The site on this C1q domain-containing protein from Mytilus poses a problem of mixed chemistry. Its strands and flanking loops set aromatic and aliphatic side chains among small polar ones, so a binder has to cover greasy surface without stranding the hydrogen-bonding groups beside it.

Target sequence: MLEKRDTVAFSAYRSSSQTLSNGEIVIFDGAWTNVGKGYERSIGVFKAPNPGLYHLTAVVMSTEGNSLGLNLYHNGLRMTRSYLSGDGYKTGPFDVVILQKGDKVHIESDQIQTIFCNSNRYVTFSGYRIT

Starting binder, a 64-residue minibinder: MVVFDPKVSLEENYERFKEGIRELEEELKRVTDKEDRNAIRAAIEAARREAGFLLRFIEARRRS

Backbone model:
């Protein structure tokens, strides 16, 4: 019961493809879950409402024959890079990270590329507070 | 799609991800669209990573 007050989880999705240049943030413009209200859909940033250990993960898809270079960022510092080649949906960046209250994480492009997404909402960014 | 439920324990979430994987594997048998199949495969891979992480974390907590 006490953990309900401290629970944090978000699950966000893209509703359509996004073409990005180097340094642009991937905007997951919709959300199924935003407990703790840390995910800001308009800017694609999760702001940790509570300190703790967090698990973060993404699922992404390139356009046919193209690569994706994506990075997980914490307060402006790159944590994890994923480079994907070939067709189809792929697991993107993921990490387990200690966040302080107000810490920000996002996924950022490191090249000119398109994240492909149809209307099925399989391109996602999600996370939860473990402790 | 399998989504972490913060209202239940980590152990219950582990079981949810395992069941979700089984459900996605069944859905893959029925879906013919190439892009949908690829998305389901990626979702399975992500869910397997989540389940593996949860299990290892739960086991580590029990030992400390």
């Amino acid at each position: 019961m006490l953990e309900k007050r401290d629970t944090v989880a978000f699950s966000a999705y893209r509703s359509s493809s996004q073409t990005l240049s180097n340094g642009e943030i991937v905007i997951f413009d919709g959300a199924w879950t935003n407990v703790g209200k840390g995910y800001e859909r308009s800017i694609g940033v999760f702001k940790a409402p509570n300190p703790g250990l967090y698990h973060l993960t993404a699922v992404v898809m390139s356009t046919e024959g193209n690569s994706l270079g994506l990075n997980l960022y914490h307060n402006g510092l790159r944590m994890t890079r994923s480079y994907l080649s070939g067709d189809g949906y792929k697991t993107g960046p993921f990490d387990v990270v200690i966040l302080q209250k107000g810490d920000k994480v996002h996924i950022e492009s490191d090249q000119i590329q398109t994240i492909f997404c149809n209307s099925n909402r399989y391109v996602t960014f999600s996370g939860y507070r473990i402790t | 799609m399998v989504v972490f439920d913060p209202k239940v324990s980590l152990e219950e979430n582990y079981e949810r991800f395992k069941e979700g994987i089984r459900e996605l594997e069944e859905e893959l048998k029925r879906v013919t669209d190439k892009e949908d199949r690829n998305a389901i495969r990626a979702a399975i891979e992500a869910a397997r990573r989540e389940a593996g992480f949860l299990l290892r974390f739960i086991e580590a907590r029990r030992r400390s």

All structures and outcomes here are computed predictions, and none has been confirmed by experiment.

The binder starts with its N-terminal loop against the target's Thr7, Ala9, Ser11 and Tyr128. Its second helix runs from the target's Phe116 and Tyr122, past Tyr89 and Thr91, to His55 and Ile130. Each design makes swaps in the reference, meaning the best binder so far, which is initially this one.

The first design, F4Y with E50L, is predicted to impair binding. In the reference, the binder's Phe4 rests on the target's Tyr128, while its Glu50 hydrogen-bonds to that tyrosine and to His55. Leucine cannot make those bonds, and tyrosine adds a hydroxyl that needs accommodating. The variant has no reliable placement on the target, and either swap could be responsible.

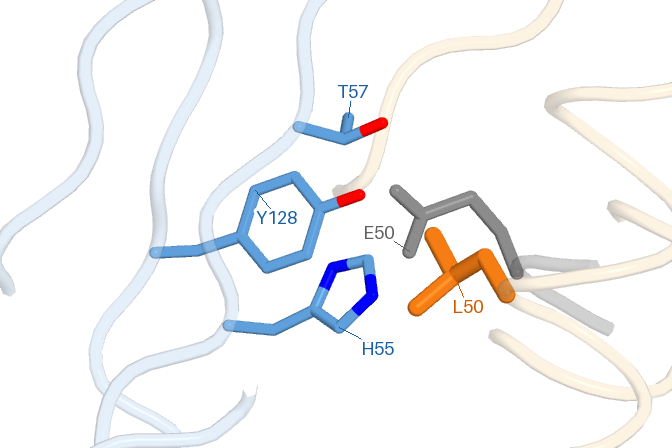
E50L near the target's His55, Thr57 and Tyr128, with the old side chain in gray, the new one in orange and target residues in blue. Only one of the repeated predictions is pictured each time, with dashes for its possible hydrogen bonds; the description keeps to bonds found in a majority of the models.

For P6A with E27A, the computed verdict is much worse binding, again without a dependable pose. The binder's Pro6 lies against the target's Thr7 and Ala9, whereas Glu27, in the first helix, only grazes the target's Tyr122. I suspect the proline, which both fills space and restrains the loop, but the pair cannot prove it.

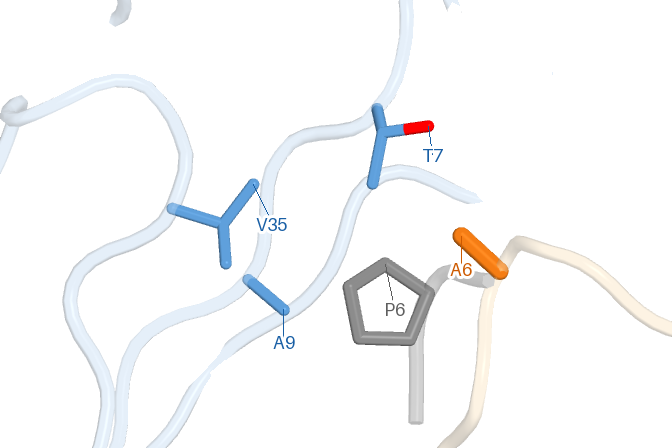
P6A beside the target's Thr7, Ala9 and Val35.

With F4L and E45Q, predicted affinity falls far below the reference. The swaps remove the ring that meets the target's Tyr128 and the charge beside its Thr91. Glutamine keeps roughly the shape of glutamate, so losing the flat ring looks the larger disturbance, though the complex is too uncertain to show new contacts.

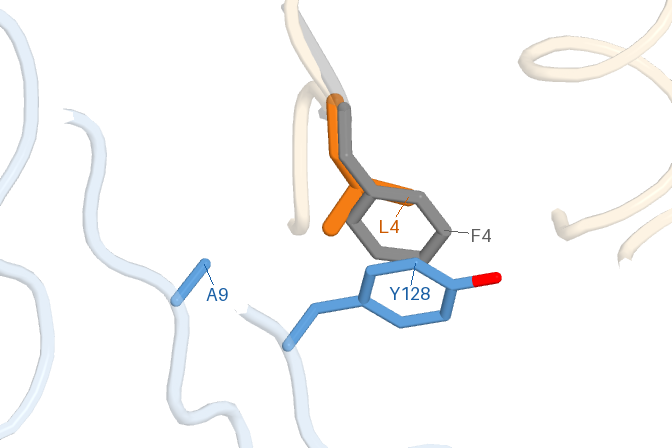
F4L beside the target's Ala9 and Tyr128.

Following F4V and F53E, the target is expected to be bound far more weakly, and no convincing pose emerges. The binder's Phe53 normally covers the target's His55, Val96 and Ile130. A carboxylate would be costly to bury on that largely nonpolar patch, and valine at position 4 offers much less surface than phenylalanine.

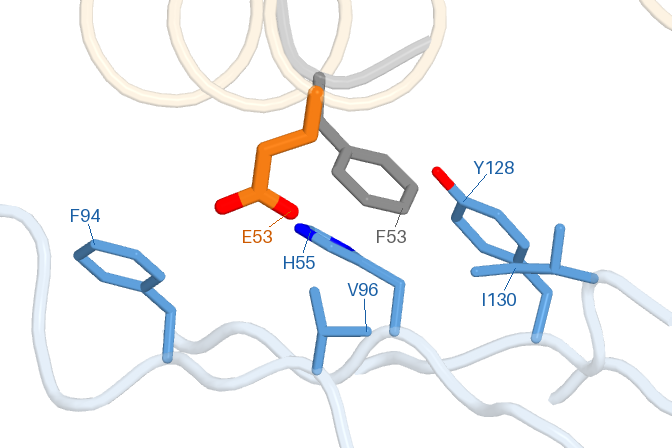
F53E laid onto the earlier design's pose, with the target's His55, Phe94, Val96, Tyr128 and Ile130.

The next design carries E35Q and R49I, and modelled binding is essentially unchanged. The binder's Gln35 sits on the target's Phe116 as the glutamate did, while Ile49 only brushes the target's Thr91 and Phe94, which the longer arginine lay against. Neither charge seems essential here, but the reference stays.

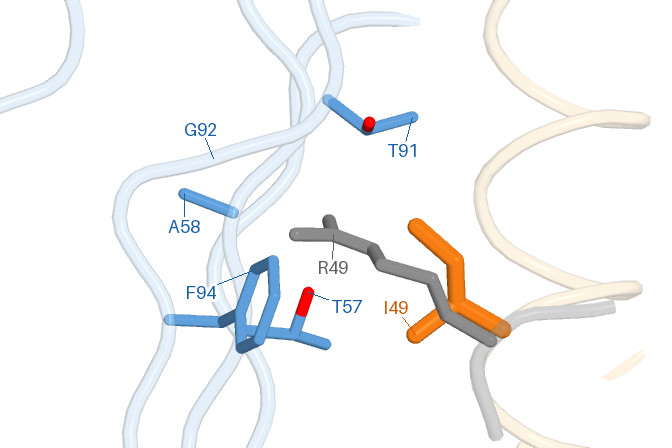
R49I near the target's Thr57, Thr91 and Phe94.

P6V with F53T is likely a setback for binding. Valine lacks the backbone constraint of the proline beside the target's Thr7 and Ala9, and threonine is probably too short and polar to cover its His55, Val96 and Ile130. Without a trustworthy pose, these remain chemical arguments.

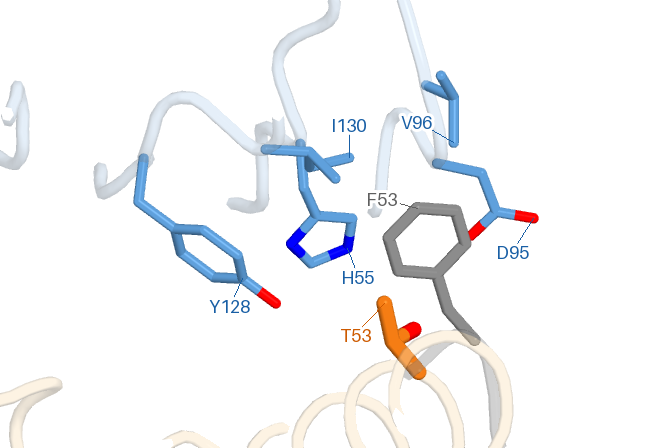
F53T near the target's His55, Val96, Tyr128 and Ile130.

V3H with F57L is predicted to improve binding greatly. The binder's His3 keeps valine's contact with the target's Ser11 and also reaches Trp32, plausibly a good partner for an imidazole ring. Leu57 sits more lightly on the target's Ile130 than phenylalanine did, and grazes Tyr128.

Elsewhere, the binder's Lys7, Ala39 and Ile40 pick up the target's Glu3, Met61 and Tyr122, respectively, while its Glu50 loses the hydrogen bond to Tyr128 and its Leu54 eases off that ring. The binder seems to settle a little differently, so neither swap can claim the gain alone. Both carry forward into the new reference.

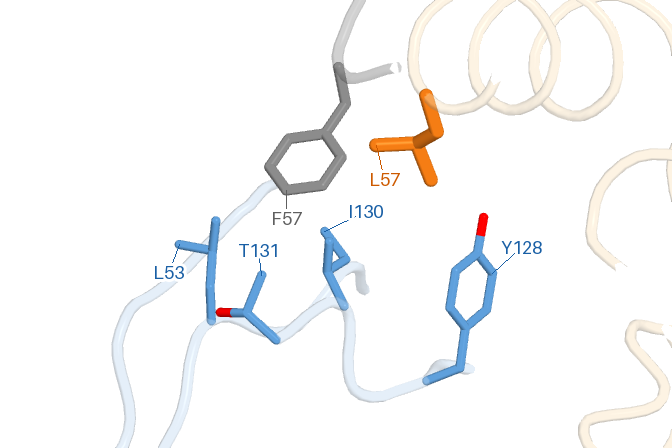
F57L near the target's Leu53, Tyr128, Ile130 and Thr131.

For F4P with N38Q, the computed verdict is a severe loss of binding, with no credible pose. Proline removes the ring from the target's Tyr128 and restricts the loop backbone, while glutamine lengthens a helix side chain that lay against the target's Tyr89. The first is more drastic, but their effects cannot be separated.

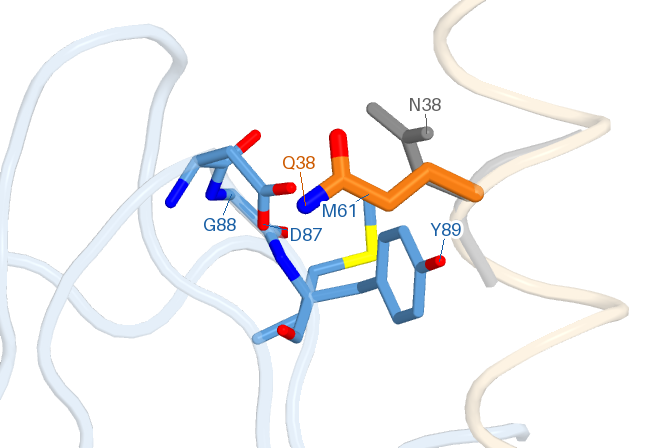
N38Q laid onto the earlier design's pose, with the target's Met61, Asp87, Gly88 and Tyr89.

With K34H and R61F, predicted affinity holds about level. The salt bridge from the binder's Lys34 to the target's Glu64 becomes a hydrogen bond. At the other end of the helix, Phe61 leans on the target's Thr131, where arginine only skimmed Ile130. These changes may cancel or both be minor, and neither swap is kept.

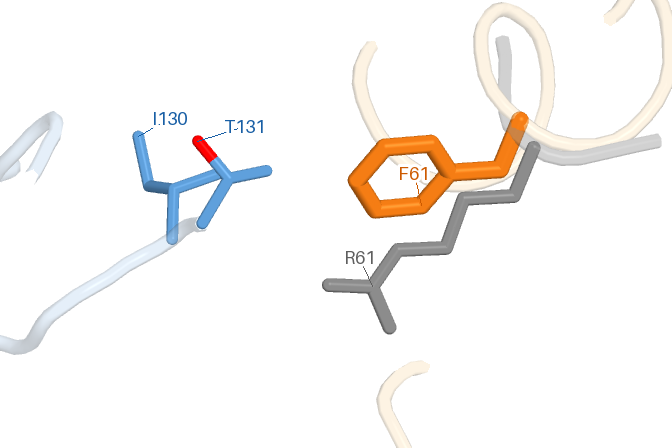
R61F beside the target's Ile130 and Thr131.

Following E35I and F53H, the target is expected to be bound far less well. Isoleucine removes a negative charge near the target's Glu64, which ought to be harmless. The binder's Phe53, however, now nestles among the target's His55, Phe94, Val96, Tyr128 and Ile130, and a smaller, polar ring may suit them poorly. No reliable pose is available to check this.

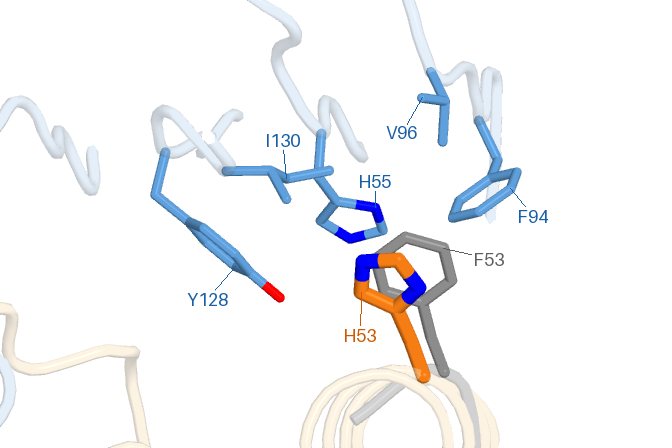
F53H among the target's His55, Phe94, Val96, Tyr128 and Ile130.

Another design brings I40L and E45D, with no real change in modelled binding. The binder's Leu40 takes over the contact with the target's Tyr122, while the shorter Asp45 only just reaches its Tyr89 and Thr91. Both positions appear to tolerate a close relative, and the reference stands.

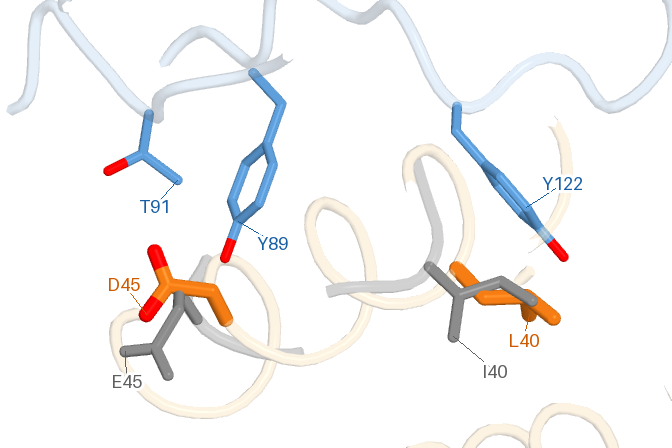
I40L and E45D near the target's Tyr89, Thr91 and Tyr122.

F4L with E35Q is likely a major setback for binding. The binder's Leu4 still touches the target's Tyr128 and adds Leu2, while its Gln35 keeps the target's Phe116 and adds Met61. Yet the binder's Arg49 slips off the target's Thr91, and its Glu50 loses a hydrogen bond to Thr57. Since E35Q was tolerated in an earlier pairing, I infer that leucine is a poor substitute for the ring, even with contact preserved.

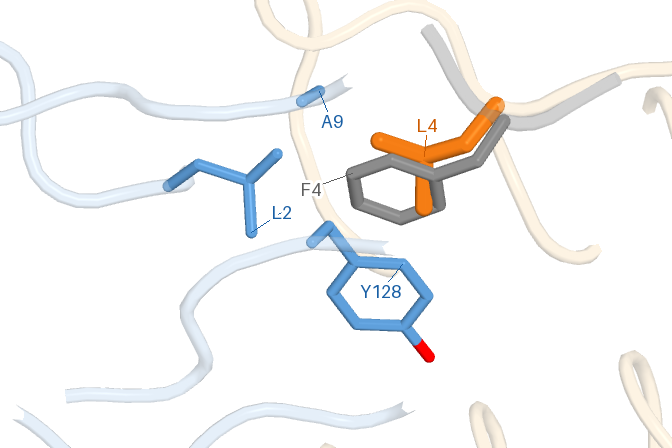
F4L beside the target's Leu2, Ala9 and Tyr128.

L54A with L57H is predicted to impair binding sharply. The binder's Ala54 gives up leucine's slight contact with the target's Tyr128, while His57 lies more closely against the target's Ile130. Those modest changes hardly explain so large a drop. Burying a polar ring, or weakening the binder's own packing, might contribute.

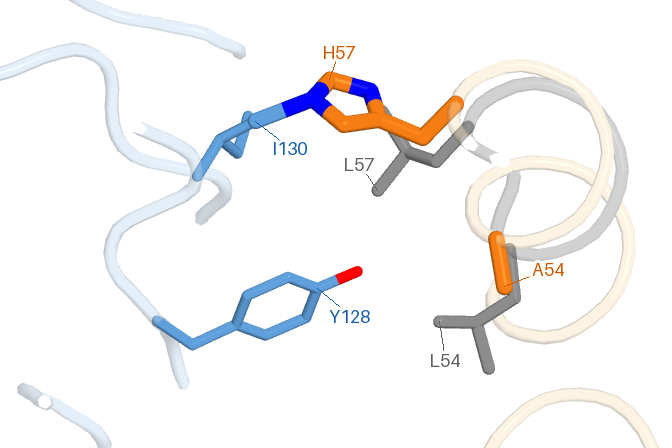
L54A and L57H near the target's Tyr128 and Ile130.

For R41H with F53L, the computed verdict is much worse binding. The binder's His41 no longer holds the target's Tyr89 as arginine did. Leu53 keeps the target's His55 but lets go of Phe94, Val96, Tyr128 and Ile130. This suggests that position 53 needs breadth as well as hydrophobicity, although the lost arginine may share the blame.

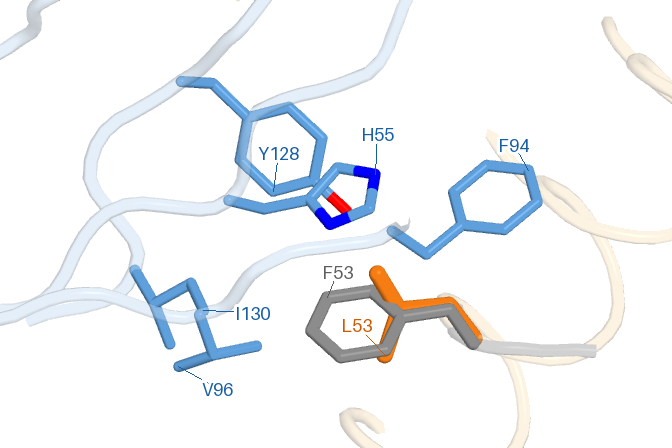
F53L among the target's His55, Phe94, Val96, Tyr128 and Ile130.

With L10Y and A39G, predicted affinity rises above the reference. The binder's Leu10, in the first helix, had no lasting contact, but tyrosine reaches the backbone of the target's Thr131 and hydrogen-bonds to it. Gly39 retains only a light touch on the target's Met61 and Tyr122.

The binder's Pro6 also gains the target's Thr33, while its Arg49, Glu50 and Phe53 lose, respectively, packing on Thr91, the bond to Thr57 and contact with Phe94. The new hydrogen bond is an attractive explanation, but glycine may also let the helix reseat. Both swaps enter the reference.

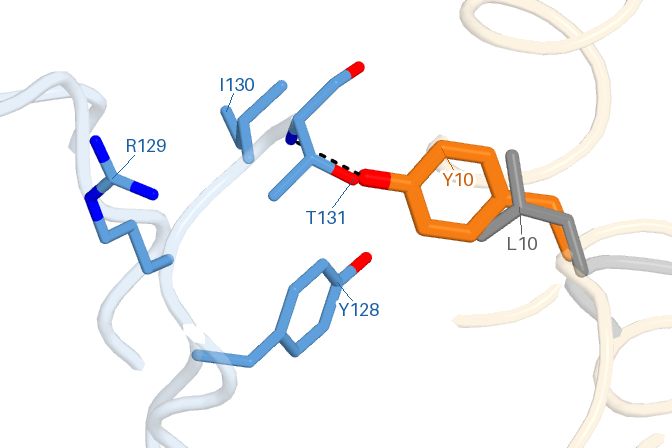
L10Y near the target's Tyr128, Arg129, Ile130 and Thr131.

Following E45D and A60I, the target is expected to be bound about as well as before. The binder's Asp45 trades packing on the target's Thr91 for packing and a hydrogen bond with Tyr89, and position 60 stays clear of the target. A new hydrogen bond evidently need not bring a net gain, and the reference is unchanged.

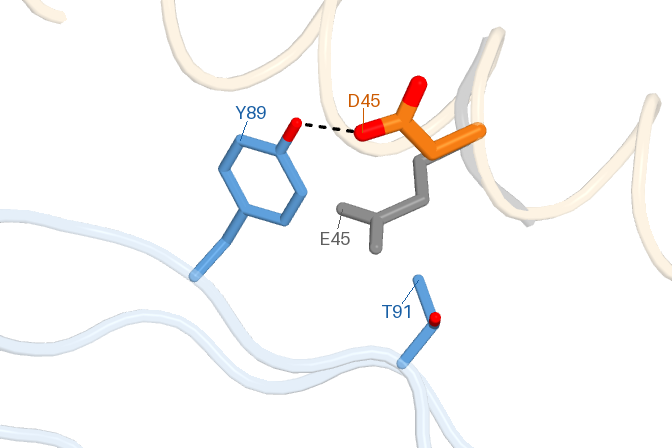
E45D beside the target's Tyr89 and Thr91.

The best design overall combines V3H, L10Y, A39G and F57L. It has a confidently modelled interface and is predicted to bind far better than the starting binder.

Final binder: MVHFDPKVSYEENYERFKEGIRELEEELKRVTDKEDRNGIRAAIEAARREAGFLLRLIEARRRS

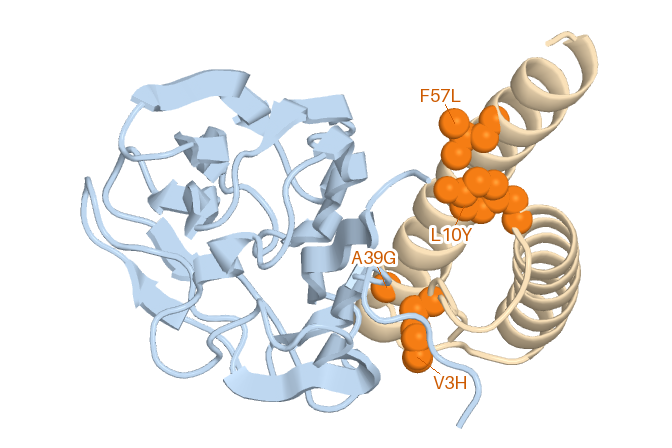
The whole final complex, with the target in pale blue, the binder in pale orange and side chains that differ from the start as orange spheres.

For this target, the predictions favor phenylalanine at binder position 4, against the target's Ala9 and Tyr128, and at 53, across its His55, Val96, Tyr128 and Ile130. Every design replacing either fares worse, as do those replacing Pro6, though always with a second swap present. They also favor binder His3 against the target's Trp32 together with Leu57 by its Ile130, and binder Tyr10 reaching the Thr131 backbone together with Gly39.

Along the second helix, the best model keeps polar partners matched: binder Lys34 with the target's Glu64, Asp36 with its Asn118 and Asn120, and Glu50 with its His55. Binder positions 34, 35, 40, 45, 49, 60 and 61 accept some variation. The predictions argue against smaller or more polar side chains at 4 and 53, against giving up the loop's proline, and against shrinking Leu54 while making position 57 polar.